# Reshaping a minibinder against the molybdopterin synthase catalytic subunit

The target was the catalytic subunit of molybdopterin synthase from Pseudomonadota, an enzyme of molybdenum cofactor biosynthesis. Its binding site combined loops, helices and strands, with aromatic and other nonpolar side chains alongside charged ones.

Target sequence: MNAPAASQRTDIRVQQADFDLSQELAALRAGDGRVGAVVSFVGTVRDLNEGAQVTEMELEHYPGMTEKALEDIVAQARARWPLYGVLVIHRVGPLQPLDQIVLVACSSAHRGEAFAACEFIMDYLKTDAPFWKKEQTPNGARWVDARSSDDSAKQKWANS

Starting 63-residue minibinder: MTLKEIFKKYEELGEDDPFLDEMLELYKKGRKKAKKKGISEEQIEKEEKKGEKVVKKYLKENQ

The two are predicted to dock like this:
């Protein structure tokens, strides 16, 4: 007798609120006996002083557009690897040094798929999802691209 | 074509497409919010290119 096909879990959130890594990872695999690996990446606010005093940063997204871009990125990962759960949480709003910014987590049968998918999603998130960052500089605050728009991070995935 | 151009054509044609209706609403709300935050037109347009990719993919796959 075959068990019913287990559902795939995709949870994509863009939010101001922080997240609890342990709680989110537990939810990602809850009740799913197929899962043999969970890989996660957490991006945080670095405490760097690069010639400017950075005491707070603020992130903003393009509402709706950002979420749709993330959905597309996750769909691309699922076309490449057999994943069970995928979680993407990205924070916006004011953030302090050391704060969590982003969580990407993938569950799969074996670690290879989860590692690859997690890295793939992060590489594409940095280039394909619209985010802005407000940086404080000696010349005042200004909005800039949140990450490099360089496509080089995606090049390792473009072997077709 | 830019998102602005795509949505302008869509509005002029008067067609009903629930996905494009949703994306147009999000486009308008997102620009309004970004301008309120003081994000420059240049930076808004730069990030809209990422949204163009999503909309263009939809159009290719569904029209």
């Amino acid at each position: 007798m075959n068990a019913p096909a287990a559902s795939q879990r995709t949870d994509i959130r863009v939010q101001q609120a922080d997240f609890d890594l342990s709680q989110e990872l537990a939810a990602l695999r809850a009740g799913d006996g197929r899962v043999g690996a969970v890989v996660s990446f957490v991006g945080t606010v670095r405490d760097l002083n690069e010639g400017a005093q950075v005491t707070e940063m603020e992130l903003e997204h393009y509402p709706g557009m950002t979420e749709k871009a993330l959905e597309d990125i996750v769909a691309q990962a699922r076309a490449r690897w057999p994943l069970y759960g995928v979680l993407v949480i990205h924070r916006v709003g004011p953030l302090q040094p050391l704060d969590q910014i982003v969580l990407v987590a993938c569950s799969s049968a074996h670690r290879g798929e989860a590692f690859a998918a997690c890295e793939f999603i992060m590489d594409y998130l940095k280039t394909d999802a619209p985010f802005w960052k407000k940086e404080q500089t000696p010349n005042g605050a200004r909005w800039v691209d949140a990450r490099s728009s360089d496509d080089s991070a995606k090049q390792k995935w473009a072997n077709s | 074509m830019t998102l602005k151009e795509i949505f302008k054509k869509y509005e002029e044609l008067g067609e009903d497409d629930p996905f494009l209706d949703e994306m147009l609403e999000l486009y308008k709300k997102g620009r309004k919010k970004a301008k309120k935050k003081g994000i420059s037109e240049e930076q808004i347009e730069k990030e809209e290119k990422k949204g163009e990719k999503v909309v263009k993919k939809y159009l290719k796959e569904n029209q």

The binder met this site mainly through its second and third helices and their connecting loop. Every structure, gain, loss and neutral effect described here was computed rather than measured. Each mutant was made from, and compared with, the best design so far, and its mutations were kept only where stated.

## The helices and their connecting loop

E22L/I39L replaced binder Glu22, which formed a salt bridge with target Lys68, and Ile39, which rested against target Trp132 and Trp143. Predicted binding under these mutations was impaired. No reliable pose emerged. Leucine cannot form a salt bridge, which may have mattered, although the reshaped loop side chain could also have contributed.

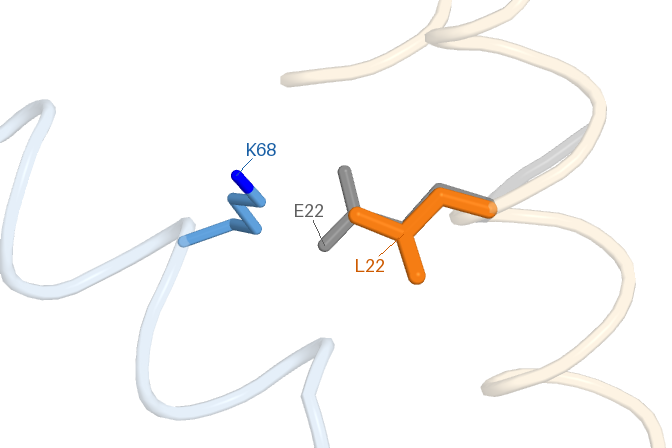
E22L is overlaid on the earlier pose near target Lys68, with the old side chain gray, the new one orange and target residues blue. Here and below, any dashes link polar atoms that lie close in one sampled model; the description keeps to bonds found in a majority of the models.

Y27A/Q43S/E48S changed binder Tyr27 and Glu48, both hydrogen-bonded to target Tyr62, and Gln43, which touched target Trp132, Val144 and Asp145. Following these mutations, the modelled complex was less stable. The binder's placement was uncertain, perhaps because shortening all three side chains removed too much contact surface.

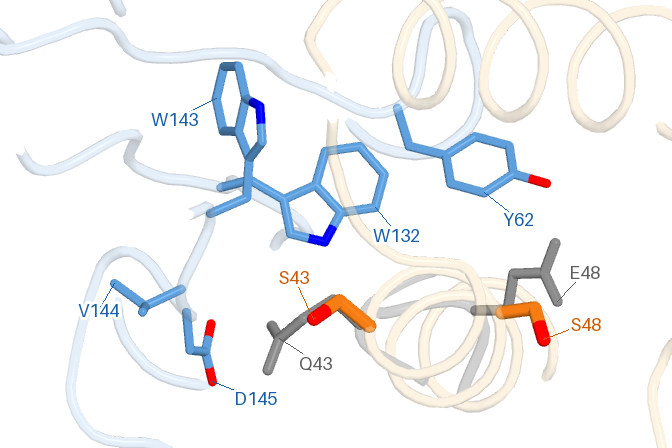
Q43S and E48S are overlaid on the earlier pose near target Tyr62, Trp132 and Asp145.

F7Q/M23D/E48W altered binder Phe7, which had no steady target contact, Met23, which lay against target Met65 and Lys68, and Glu48, the partner of target Tyr62. Put simply, this mutant was predicted to stick less tightly. It had no dependable pose. Placing a charge beside nonpolar Met65 was one plausible cost.

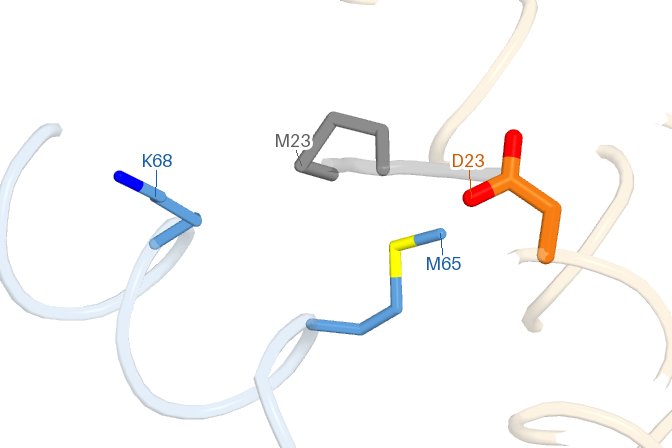
M23D is overlaid on the earlier pose beside target Met65 and Lys68.

Q43A/E48D shortened binder Gln43, which contacted target Trp132, Val144 and Asp145, and Glu48, which leaned on and hydrogen-bonded to target Tyr62. Computed binding was greatly improved, and both mutations were carried forward. Ala43 kept the backbone hydrogen bond to Trp132, and Asp48 still bonded to Tyr62. Several contacts disappeared, including the salt bridge from binder Lys50 to Asp145, so the contacts did not explain the gain. Alanine's preference for helices may have helped.

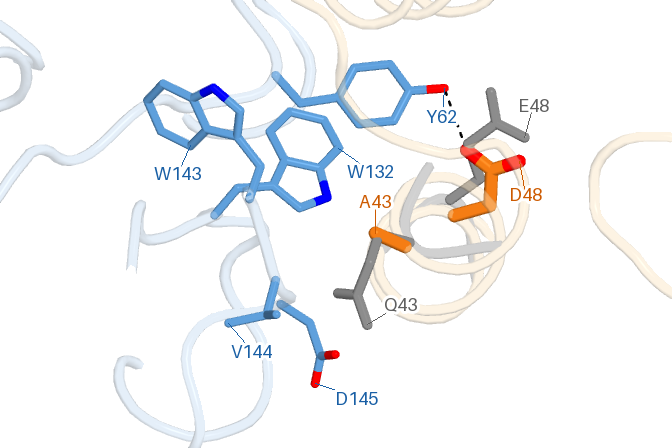
Q43A and E48D are shown with target Tyr62, Trp132, Val144 and Asp145.

## Around target Gly64 and Trp132

L26E/A43Q/G51P changed binder Leu26, which sat against target Gly64 and Lys68, Ala43, bonded to target Trp132, and Gly51, which grazed target Met65. Following these mutations, the complex was predicted to be far less stable. No trustworthy pose remained. Proline probably disturbed the third helix, and glutamate may have suited leucine's packing site poorly.

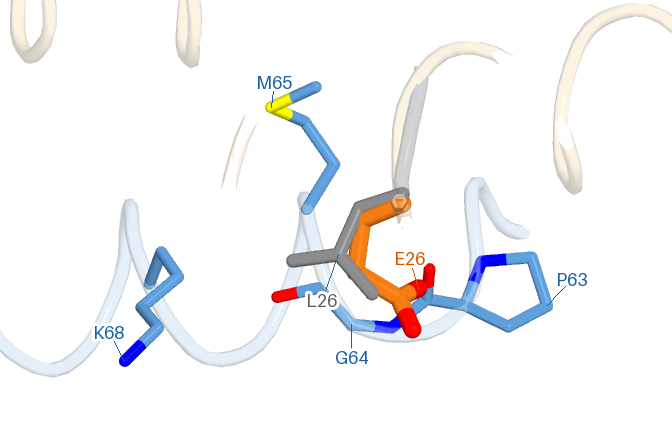
L26E is superimposed on the earlier pose near target Gly64 and Lys68.

E22M/M23W/L26K replaced binder Glu22, Met23 and Leu26, which all touched target Lys68, with Met23 also reaching target Met65 and Leu26 target Gly64. In short, the binder was expected to stick far less tightly. Its position was unresolved. Removing an acid and adding a positive charge near Lys68 could have turned attraction into repulsion.

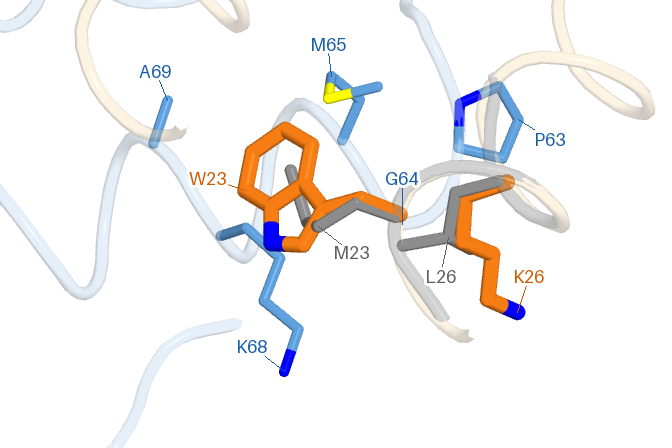
L26K and M23W are superimposed on the earlier pose near target Gly64, Met65 and Lys68.

L26Y/I39V/G51Y altered binder Leu26, next to target Gly64 and Lys68, Ile39, on target Trp132 and Trp143, and Gly51, just within reach of target Met65. Predicted binding was severely impaired. The mutant lacked a convincing pose, possibly because the tyrosine rings were too bulky to let the helices settle.

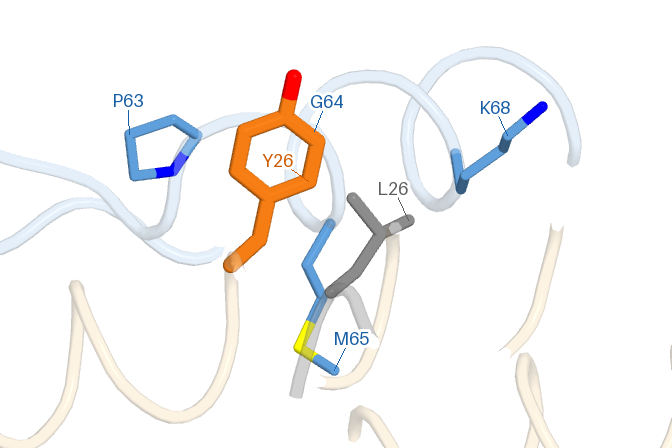
L26Y is shown with target Pro63, Gly64, Met65 and Lys68.

Y27W/A43D changed binder Tyr27, which now only brushed target Tyr62 and Met65, and Ala43, with its backbone bond to target Trp132. Afterward, the modelled complex was much less stable. Its geometry was unreliable, but Asp43 may have been repelled by nearby target Asp145.

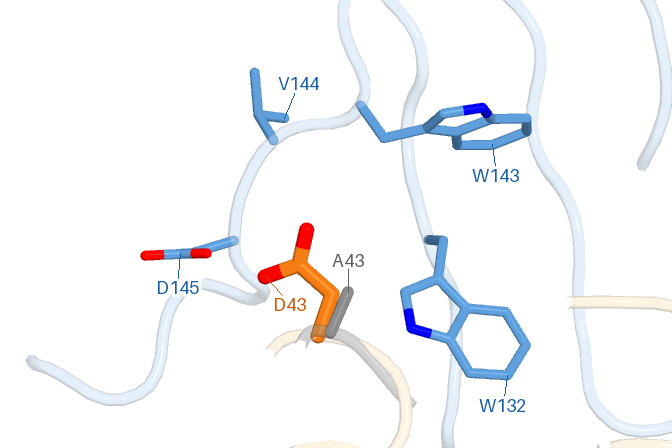
A43D is shown with target Trp132, Trp143, Val144 and Asp145.

K33D/A43H replaced binder Lys33, which lay against target Pro63, and Ala43, bonded to target Trp132. Put simply, the mutant was predicted to hold on less tightly. His43 kept that bond, touched target Val144 and hydrogen-bonded to target Asp145 and the Trp143 backbone. However, Asp33 made no lasting contact, and binder Lys37 lost its salt bridge to target Glu58. These losses may have outweighed the new contacts.

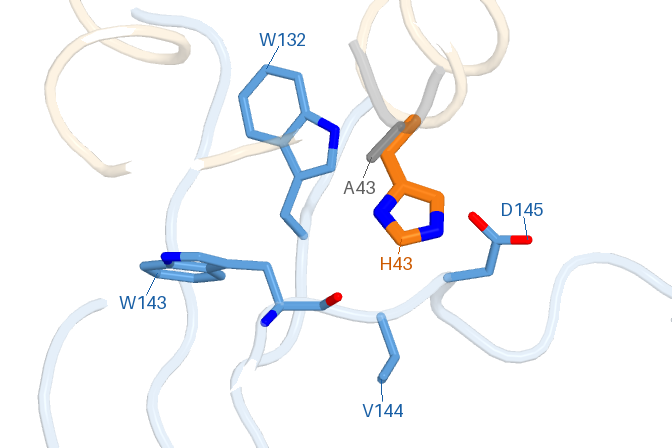
A43H is shown with target Trp132, Trp143, Val144 and Asp145.

## Around target Lys68 and Asp128

L26W/K50Y put rings in place of binder Leu26, against target Gly64 and Lys68, and Lys50, which ran along target Thr127 to Pro130 and bonded to the Ala129 backbone. Computed binding was strongly impaired. No pose could be assigned with confidence. Large, rigid rings may have fitted poorly where slimmer side chains had lain.

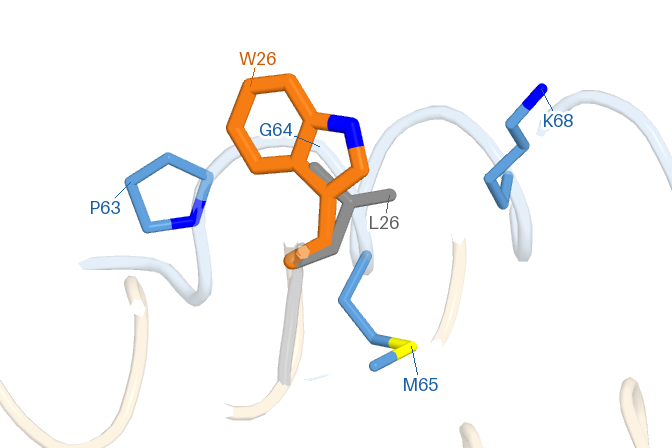
L26W is overlaid on the earlier pose near target Gly64, Met65 and Lys68.

E22R/L26I/G30S changed binder Glu22, paired with target Lys68, Leu26, against target Gly64 and Lys68, and Gly30, which skimmed target Tyr62. Following these mutations, the predicted complex was far less stable. The pose was uncertain. Reversing the charge opposite Lys68 was a likely cost, though crowding by isoleucine or serine could not be excluded.

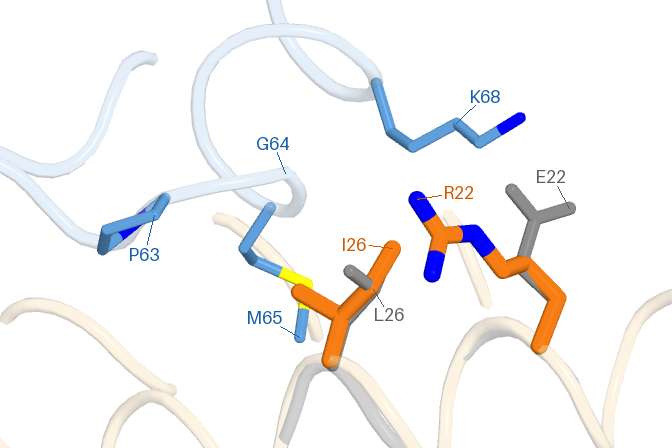
L26I and E22R are overlaid on the earlier pose near target Gly64 and Lys68.

K50R/K53G replaced binder Lys50, stretched along target Thr127 to Pro130, and Lys53, which formed a salt bridge with target Asp128 while lying near the like charge of target Lys154. Simply put, the binder was expected to stick much less tightly. It found no dependable placement. Glycine cannot keep that bridge and may have loosened the helix, while arginine's broader tip may have fitted badly.

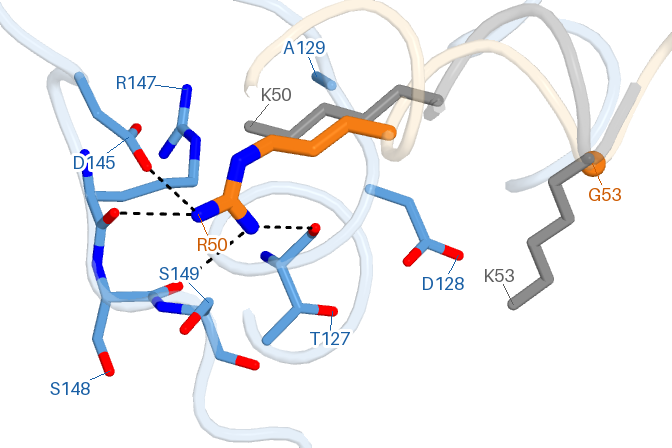
K50R and K53G are shown with target Thr127, Asp128, Ala129 and Asp145.

## Around target Met65 and Pro130

Y27I/E47Q changed binder Tyr27, in faint contact with target Tyr62 and Met65, and Glu47, which rested on target Pro130 and Trp132 and bonded to the Phe131 backbone, close to negatively charged Asp145. Predicted binding was improved, and both mutations were kept. Ile27 packed against Met65, while Gln47 retained the glutamate's packing and backbone bond and hydrogen-bonded to Asp145. Binder Arg31 and Ile44 reached Tyr62, although Met23 left Met65 and salt bridges to target Glu58 and Asp145 were lost. Relief of charge repulsion and new nonpolar packing could both have helped.

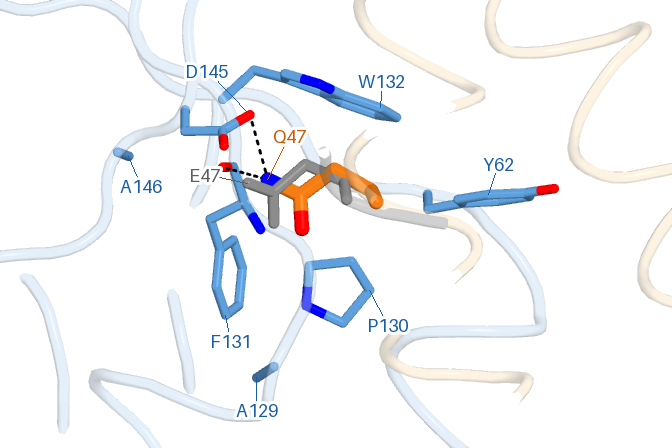
E47Q is shown with target Pro130, Phe131, Trp132 and Asp145.

I27W/G51I/E61K altered binder Ile27, against target Met65, Gly51, which scarcely reached it, and Glu61, which had no steady target contact. Following these mutations, the modelled complex was more stable, and all three were retained. Trp27 stayed on Met65, Ile51 touched Met65 and target Pro130, and Lys61 still had no steady partner. Binder Met23 and Leu26 also met Met65, and Lys37 regained target Glu58, though Gln47 lost its bond to target Asp145. Fuller burial of the methionine probably helped. Trp27's presence here also suggested that Asp43 was the liability in Y27W/A43D, although the surrounding sequence differed.

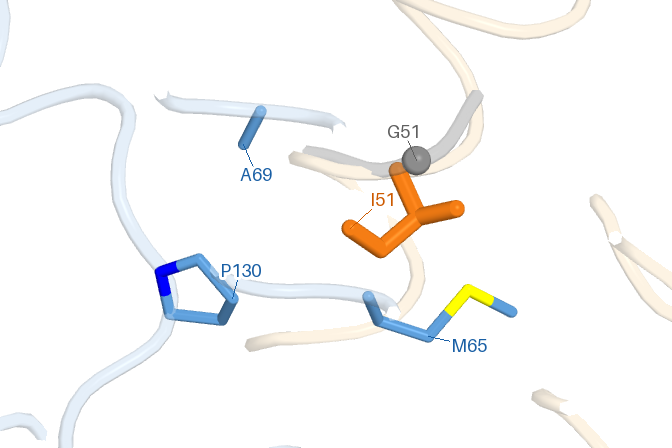
G51I is shown with target Met65, Ala69 and Pro130.

K37E/Q47Y replaced binder Lys37, which paired with target Glu58 and Glu60 and lay on Trp143, and Gln47, which contacted target Tyr62, Pro130, Phe131 and Trp132. Put simply, the mutant was predicted to stick about as before, and it was not kept. Tyr47 lost the Phe131 bond but reached target His61, Met65 and Thr66, while Glu37 faced the like charge of Glu60. The tyrosine's broader contacts may have offset the lost salt bridges.

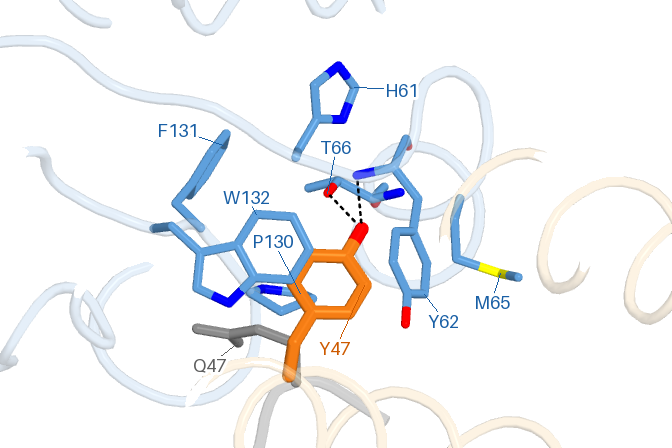
Q47Y is shown with target His61, Tyr62, Met65, Thr66 and Trp132.

E22Q/I44V/K50R changed binder Glu22, paired with target Lys68, Ile44, on target Trp132, and Lys50, which followed target Thr127 to Pro130 and again bridged to Asp145. Computed binding was greatly impaired. Gln22 made only a hydrogen bond to Lys68, and Val44 stayed on Trp132. Arg50 kept the Asp145 bridge but bonded to the Thr127 backbone instead of Ala129's. Binder Ala34 lost Trp132, and Lys37 lost target Glu58 and Trp143. Weaker charge pairing and a shifted fit may have shared the blame.

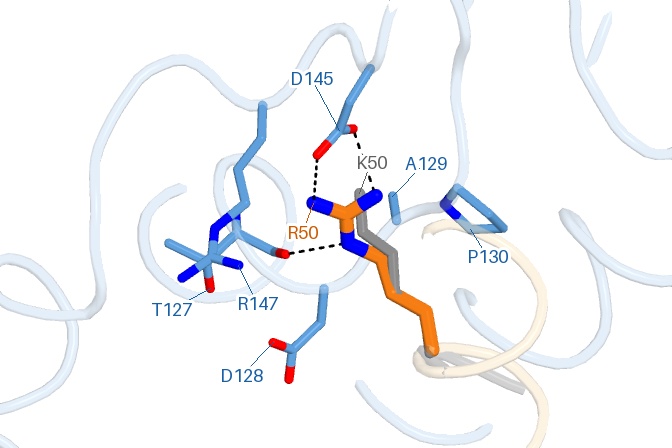
K50R is shown with target Thr127, Asp128, Pro130, Asp145 and Arg147.

## The interface as a whole

The best design overall carried Y27W/Q43A/E47Q/E48D/G51I/E61K and was predicted to bind far better than the starting design, with a confidently modelled interface.

Final sequence: MTLKEIFKKYEELGEDDPFLDEMLELWKKGRKKAKKKGISEEAIEKQDKKIEKVVKKYLKKNQ

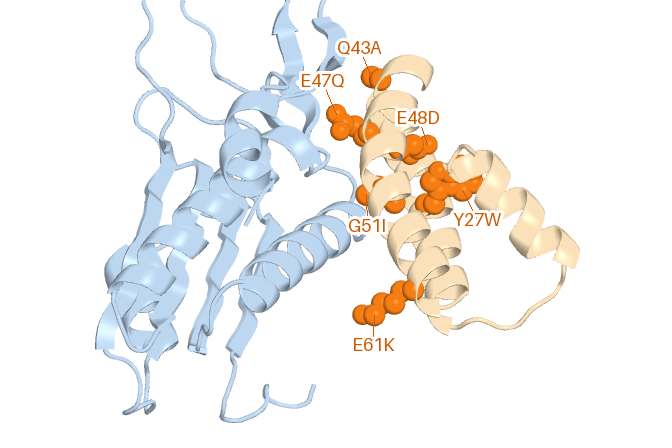
The whole final complex is shown with the target pale blue, the binder pale orange and the side chains that differ from the start as orange spheres.

Because mutations always came in groups, the preferences of single positions remained inferences. The predictions favored nonpolar side chains around target Met65, supplied by binder Met23, Leu26, Trp27 and Ile51, and against target Trp132, supplied by Ala34, Ile39 and Ile44. They also favored a small alanine at binder position 43, an uncharged hydrogen-bonding residue at 47, and a short acid at 48 facing target Tyr62.

Around this core, the predictions favored complementary charges: binder Glu22 with target Lys68, and binder Lys37, Lys50, Lys53 and Lys57 with target Glu58 and Glu60, Asp145, Asp128 and Asp72, respectively. They disfavored combinations that removed the acid at binder position 22, replaced Leu26 or Lys50 even with similar residues, enlarged Ala43, or introduced proline or glycine into the third helix.